The target was the putative pterin-4-alpha-carbinolamine dehydratase from Laribacter.

Target sequence: MNPLVHQHCQTSAPPLTAADIHTLSLLVPAWKTDTGSLVRTFDFADYAATMAFAGAISWLAVRENHHPDLGIHFNRVVVHYSTHDAGGLTRNDFVCAAKLDLLYLL

Starting minibinder: SNEDAIKMAIMALEEILESKDAKKELPYKKAALGQFRIMAEKAEKIAKEPGASKKLKALAKKLRKRLEAVEKLAEKLEKEMN

Predicted starting complex, target first:
Amino acid sequence: MNPLVHQHCQTSAPPLTAADIHTLSLLVPAWKTDTGSLVRTFDFADYAATMAFAGAISWLAVRENHHPDLGIHFNRVVVHYSTHDAGGLTRNDFVCAAKLDLLYLL
Amino acid sequence: SNEDAIKMAIMALEEILESKDAKKELPYKKAALGQFRIMAEKAEKIAKEPGASKKLKALAKKLRKRLEAVEKLAEKLEKEMN
Repeated sequence: MNPLVHQHCQTSAPPLTAADIHTLSLLVPAWKTDTGSLVRTFDFADYAATMAFAGAISWLAVRENHHPDLGIHFNRVVVHYSTHDAGGLTRNDFVCAAKLDLLYLL
Repeated sequence: SNEDAIKMAIMALEEILESKDAKKELPYKKAALGQFRIMAEKAEKIAKEPGASKKLKALAKKLRKRLEAVEKLAEKLEKEMN
């Protein structure tokens, strides 16, 4: 069970240390950590399923006030989380990543 | 786990039902409904499998009930916006 899914994004989250990023990355192993961003591709059977998931991303982004960059294709969504104001990754990026993992799990 | 995913979907739908600013959030609530329907359908299929626990079956039923409540709320709010 991933503890991040019970947390919420916070205003003005501080930048993470490399040690914090390493520890948090273990909780979201499907995501790639790439200098200042957290990236995952989600695959789907068709465009309807792809767009349904994109809709859930939009809802989560508004609810948490933390927005990813999206690449939406006919059968996949590429999600990039980063906290530009902090100059890199924060706990908010990992909280939202963990929630998307759970929405995709079924 | 499947139970955790179902519980999160239920929690999200309950937040939508309890939102004090429902009209402002309506477009985003509707955008998420497709995914929650997919999750409800998958949960119901899992609940029908041999060996599905009593807890999993109860969660699948609860998810469907919450989804239907949100769909009715969204329909009501759309009429009020027009």

All structures here were computed rather than measured, so every effect on binding is a prediction.

The first candidate carried the binder mutation A5F, and predicted affinity fell sharply. In the binder's first helix, alanine had nestled against target L102, L105 and L106, whereas phenylalanine reached only L105. Binder N2 and M39 also lost target L106, and binder I38 lost target A49. The rigid ring probably did not fit this close approach. The starting sequence remained the working design.

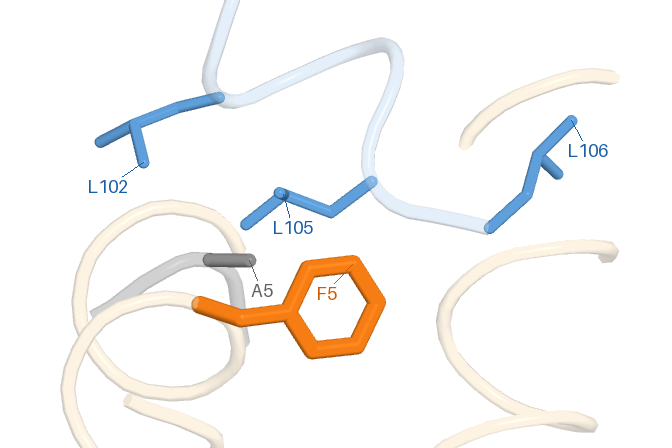
A5F beside target L102, L105 and L106, with the old side chain in gray, the new one in orange and target residues in blue. Throughout, dashed lines are the polar contacts of just the one model drawn; the text goes by what most predictions agree on, which may be fewer bonds.

S1L with A31S gave a predicted loss and was dropped. The binder's first residue gave up a faint contact with target L105, while serine 31, in the second helix, lay against target G55 as alanine had. Binder N2, A5 and I38 lost contacts elsewhere, but neither mutation could be blamed alone.

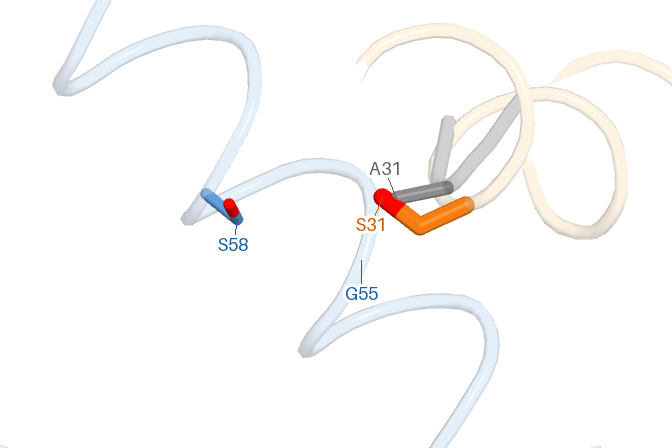
A31S near target G55 and S58.

When A31S was paired with G34P, computed binding went up. Glycine 34 had only grazed target A52, and proline rested against it, while serine 31 lightly brushed target A52, G55 and S58. Proline often disrupts helices, but here its ring may have supplied useful nonpolar surface. Both mutations entered the working design.

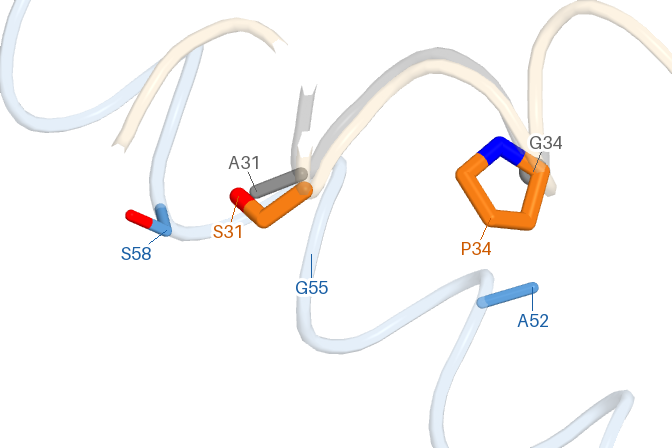
A31S and G34P with target A52, G55 and S58.

D4L with Q35F produced a large predicted loss. Leucine 4 kept the aspartate's contact with target L102 and added V5. Phenylalanine 35 still lay against target A52, F53 and A56, but could not make the glutamine's hydrogen bond to the backbone of target L103. That missing bond was a plausible cause, although the pairing left it unproven.

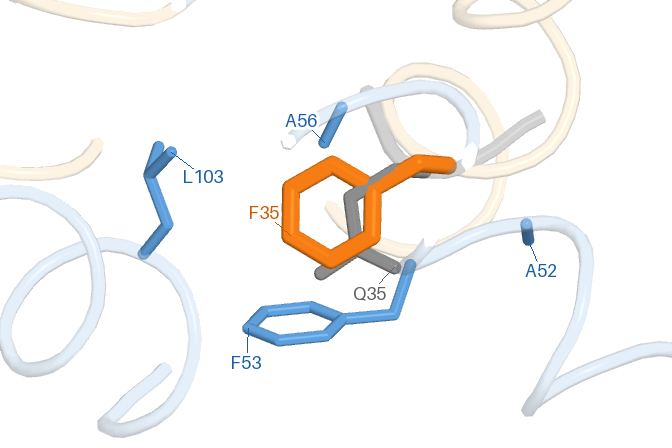
Q35F among target A52, F53, A56 and L103.

D4F alone left predicted affinity about the same, and the working design kept its aspartate. The ring retained target L102 and reached M1, while binder M8 shifted from target K99 and L103 toward H6. The contacts gained and lost may have offset each other.

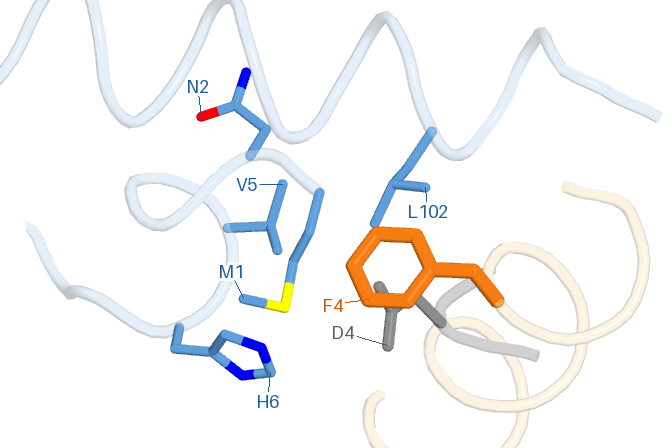
D4F with target M1, V5, H6 and L102.

The next candidate, M8F, brought a large predicted gain. In the first helix, methionine had touched target W59, K99, L102 and L103. Phenylalanine exchanged W59 for V5 and kept the rest, and binder I6 and I16 came against target L106 and W59, respectively. A broad, rigid ring probably filled this largely nonpolar site better than a flexible chain. F8 was carried forward.

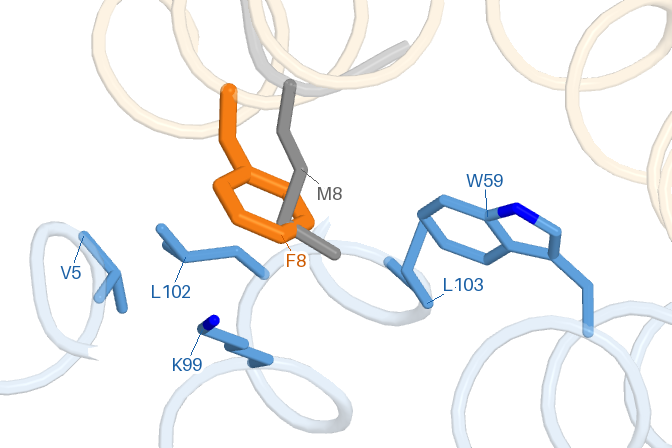
M8F among target V5, W59, K99, L102 and L103.

With K29I and S31A, predicted affinity rose. Isoleucine 29, like the lysine, only skimmed target W59. Restoring alanine 31 removed a hydrogen bond that serine had by then formed with the backbone of target G55, but preserved the close contact. Nearby, binder E25 gained target V62, and binder Y28 gained target S58 and W59, suggesting that the second helix sat more snugly. The pair joined the working design, with the credit unresolved between them.

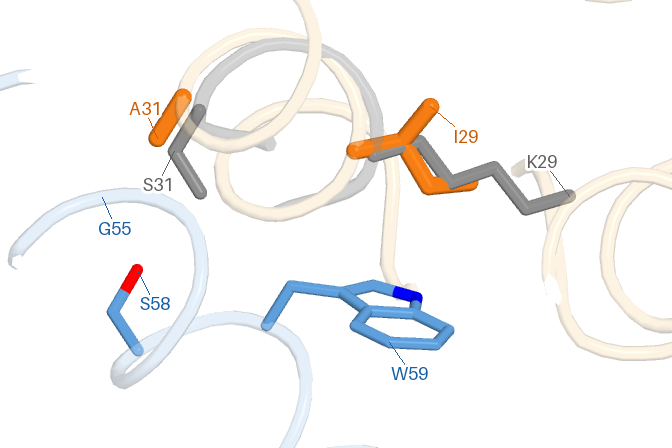
S31A and K29I near target G55, S58 and W59.

D4E with Q35H made no clear difference to computed binding and was not kept. Either acid at position 4 touched target M1. Histidine 35 preserved the glutamine's contacts, including the hydrogen bond to the backbone of target L103, so a ring seemed acceptable there when it carried a donor.

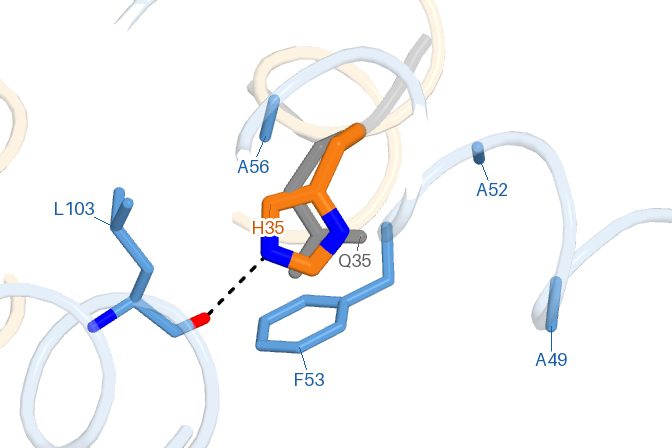
Q35H among target A52, F53, A56 and L103.

Predicted affinity also held level for Q35R with M39L, and the working design stayed as it was. Arginine 35 maintained the bond to the target backbone at L103 and added one at Y104, without evident benefit. Leucine 39 covered target L103 and L106 as methionine had, as might be expected of a similarly sized nonpolar side chain.

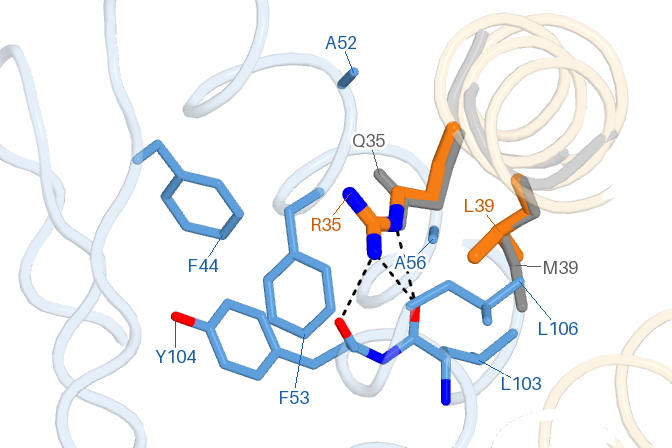
Q35R and M39L with target F53, L103, Y104 and L106.

The candidate combining E25M and Y28V showed neither a predicted gain nor a loss, and was set aside. Methionine 25 kept target V62 and added R63. Valine 28 still met target S58, W59 and V62, which suggested that the full tyrosine ring was dispensable, at least in this pairing.

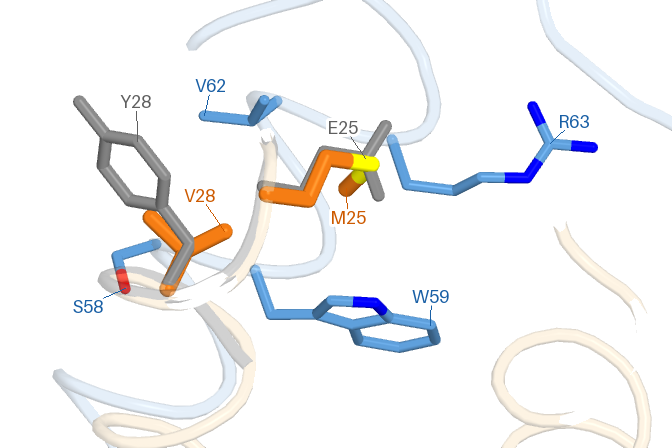
Y28V and E25M beside target S58, W59, V62 and R63.

E15T with M39Y sent computed binding down steeply. Threonine 15 still touched target R63 but lacked the charge for the glutamate's salt bridge, and binder E25 left target V62 to pair with that arginine instead. Tyrosine 39 kept target L103 and bonded to the backbone of L102, but lost L106. Either the altered charge pairing or the lost nonpolar contact could have been responsible.

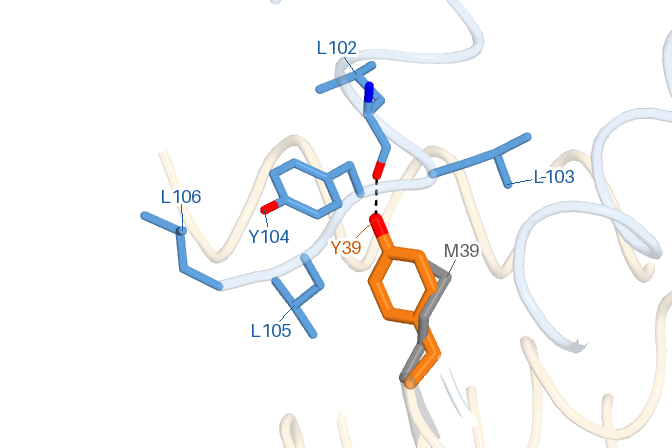
M39Y alongside target L102, L103 and L106.

After I46V, predicted affinity was essentially unchanged. Isoleucine, in the second helix, had made only a glancing contact with target L106, and the shorter valine made no lasting one. There was apparently little to lose at this edge, and the working design retained I46.

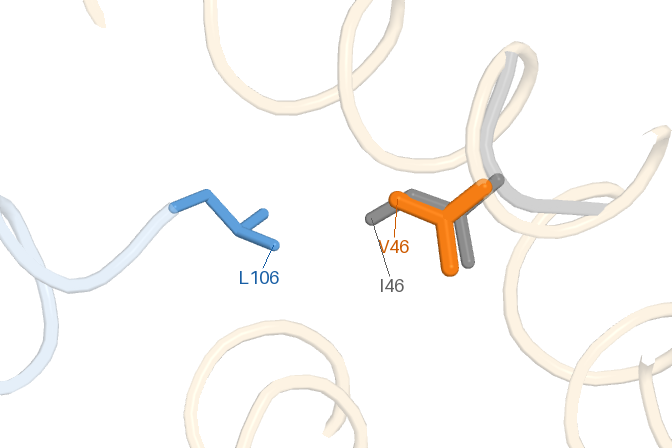
I46V near target L106.

K7R with K42A left computed binding where it was, and neither was adopted. Arginine 7 leaned more fully on target M1 than lysine had. Alanine 42 still touched target L106 but lost the lysine's hydrogen bond to its backbone. That bond may have been worth little, or the new contact may have compensated.

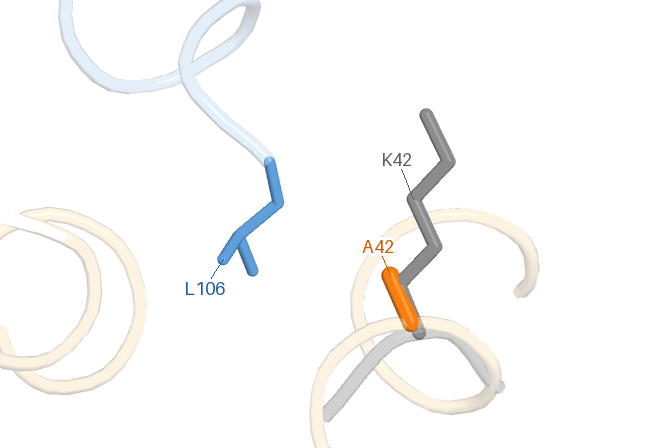
K42A next to target L106.

Combining F8L with Q35F led to a predicted loss. Leucine 8 held target K99, L102 and L103 but fell short of V5, and phenylalanine 35 again lacked the bond to the target's L103 backbone. Binder A31 and P34 also came away from target G55 and A52. Each mutation removed an interaction, so both were plausible contributors.

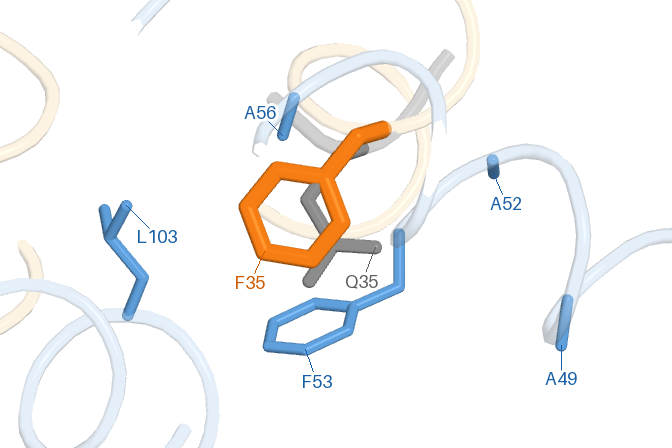
Q35F with target A49, A52, F53, A56 and L103.

For D4E with E25Y, predicted affinity stayed level. The longer acid at position 4 kept target M1 and added a hydrogen bond to the backbone of target N2, while tyrosine 25 met target V62 as glutamate had. A bond at the rim competes with water, which may explain why it brought no clear benefit. The pair was not retained.

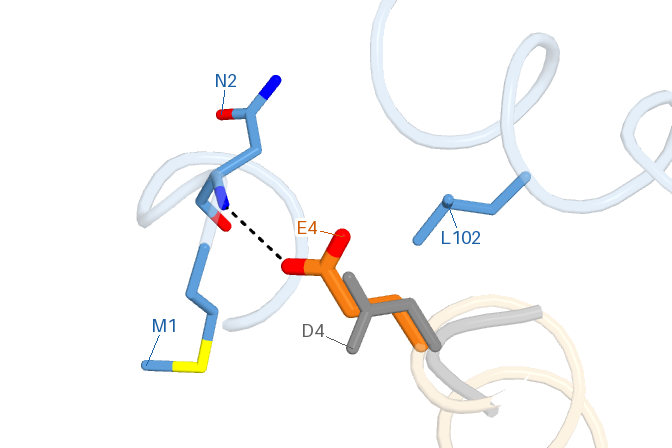
D4E near target M1, N2 and L102.

Computed binding went down with A5L and E15R. Leucine 5 gained target L102 at the expense of L106, which binder N2 lost too. Arginine 15 gave up the salt bridge to target R63 and put a positive charge near target K99. Binder E25 again paired with R63, but that apparently did not make up for the likely repulsion, the shifted packing, or both.

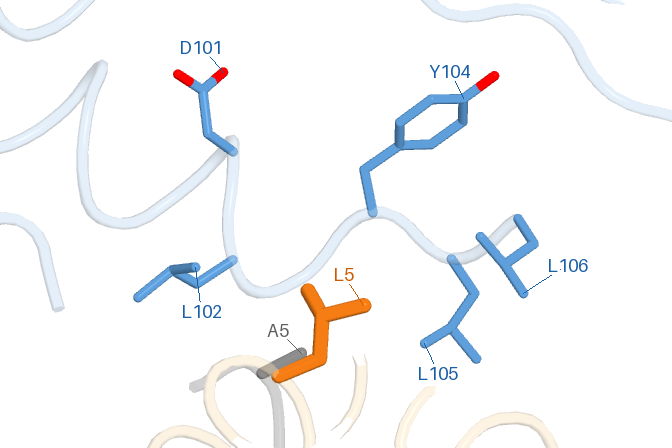
A5L beside target L102, L105 and L106.

A5Q with E25F had little effect on predicted affinity and was not taken up. Glutamine 5 traded target L105 and L106 for L102 and a hydrogen bond to the backbone of Y104, while phenylalanine 25 stayed on target V62. Position 5 could therefore hold something larger than alanine, perhaps when flexibility and a new bond repaid the lost contacts.

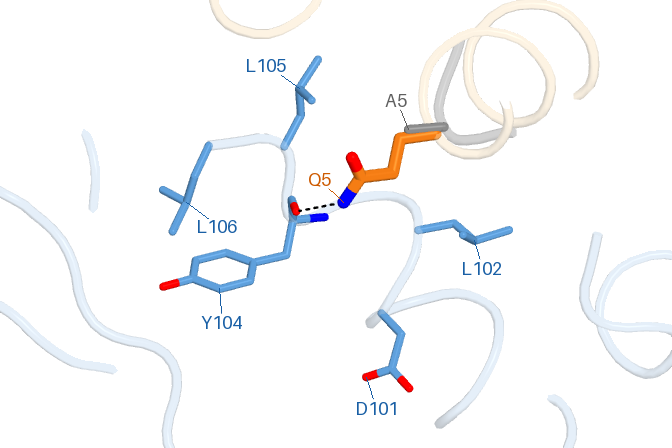
A5Q with target L102, Y104, L105 and L106.

With F8L and K42Y, predicted affinity fell. Tyrosine 42 preserved the lysine's interactions with target L106 and added L105. Leucine 8 again failed to reach target V5, while binder N2 and I6 lost target L106 and binder F36 lost target L103. The recurrence pointed toward removal of the ring at position 8, though F8L was never tested alone.

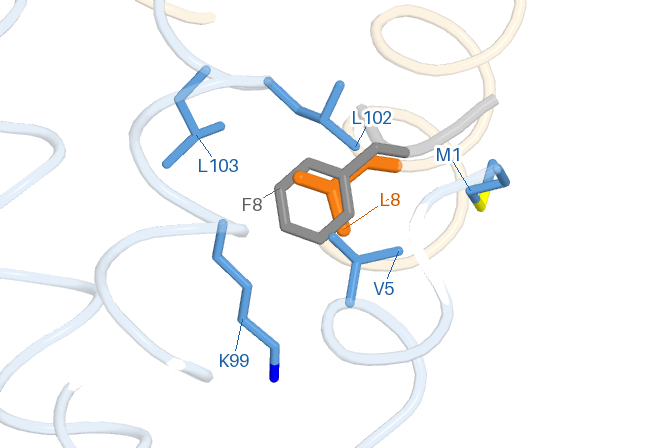
F8L among target V5, K99, L102 and L103.

Q35H with E68K left computed binding much the same, and the working design stood. Histidine again reproduced the glutamine's bond to the backbone of target L103. Position 68, in the binder's third helix, stayed out of sustained contact with the target whichever charge it carried.

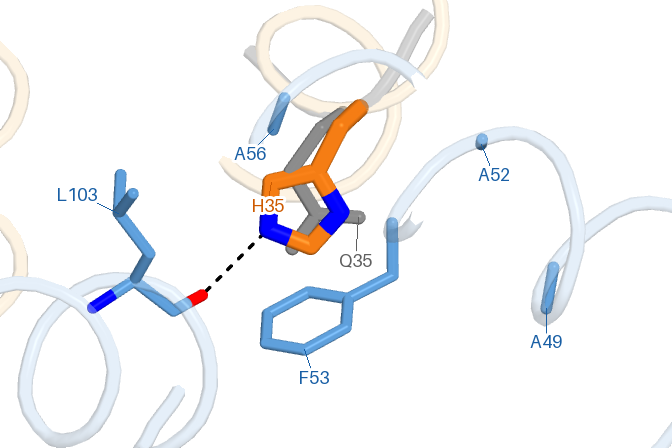
Q35H beside target A49, A52, F53, A56 and L103.

The best design overall was the working design reached with K29I and S31A. It differed from the start by M8F, K29I and G34P, position 31 having returned to alanine, and its predicted affinity was far higher.

Final sequence: SNEDAIKFAIMALEEILESKDAKKELPYIKAALPQFRIMAEKAEKIAKEPGASKKLKALAKKLRKRLEAVEKLAEKLEKEMN

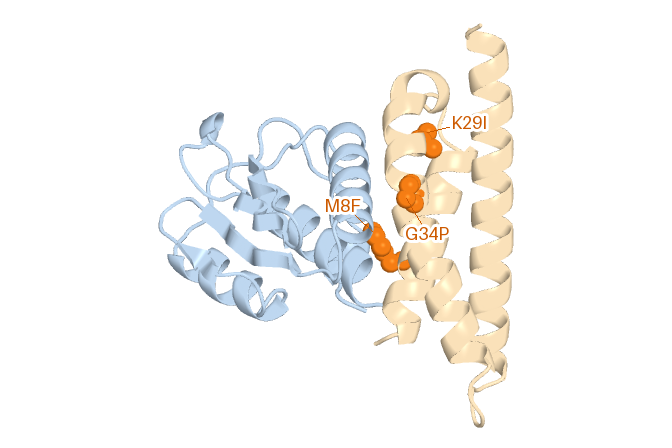
The whole final complex, with the target in pale blue, the binder in pale orange and side chains that differ from the start as orange spheres.

The predictions favored a binder whose first two helices laid mostly nonpolar side chains over target L102 to L106 and along the target helix from A52 to R63. The clearest preference was for phenylalanine at binder position 8, spanning target V5, K99, L102 and L103. Compact residues suited the close approaches: alanine 5 against target L105 and L106, alanine 31 against target G55, and proline 34 against target A52, although the last two were only assessed in pairs. At binder position 39, methionine or leucine covered target L103 and L106. Binder A12, I16, Y28 and A32 surrounded target W59, but of these only Y28 was varied, and valine was tolerated.

Among polar residues, the predictions favored glutamate at binder position 15, opposite target R63, and a hydrogen bond donor at position 35 for the backbone of target L103, where glutamine, histidine and arginine all served. Binder positions 7, 25, 46 and 68 accepted the changes tried, and position 4 accepted glutamate or phenylalanine. The clearest thing to avoid was phenylalanine at position 5. On the weaker evidence of paired mutations, the predictions also disfavored leucine at 8, removal of the negative charge at 15, phenylalanine at 35, and possibly leucine at 5 and tyrosine at 39.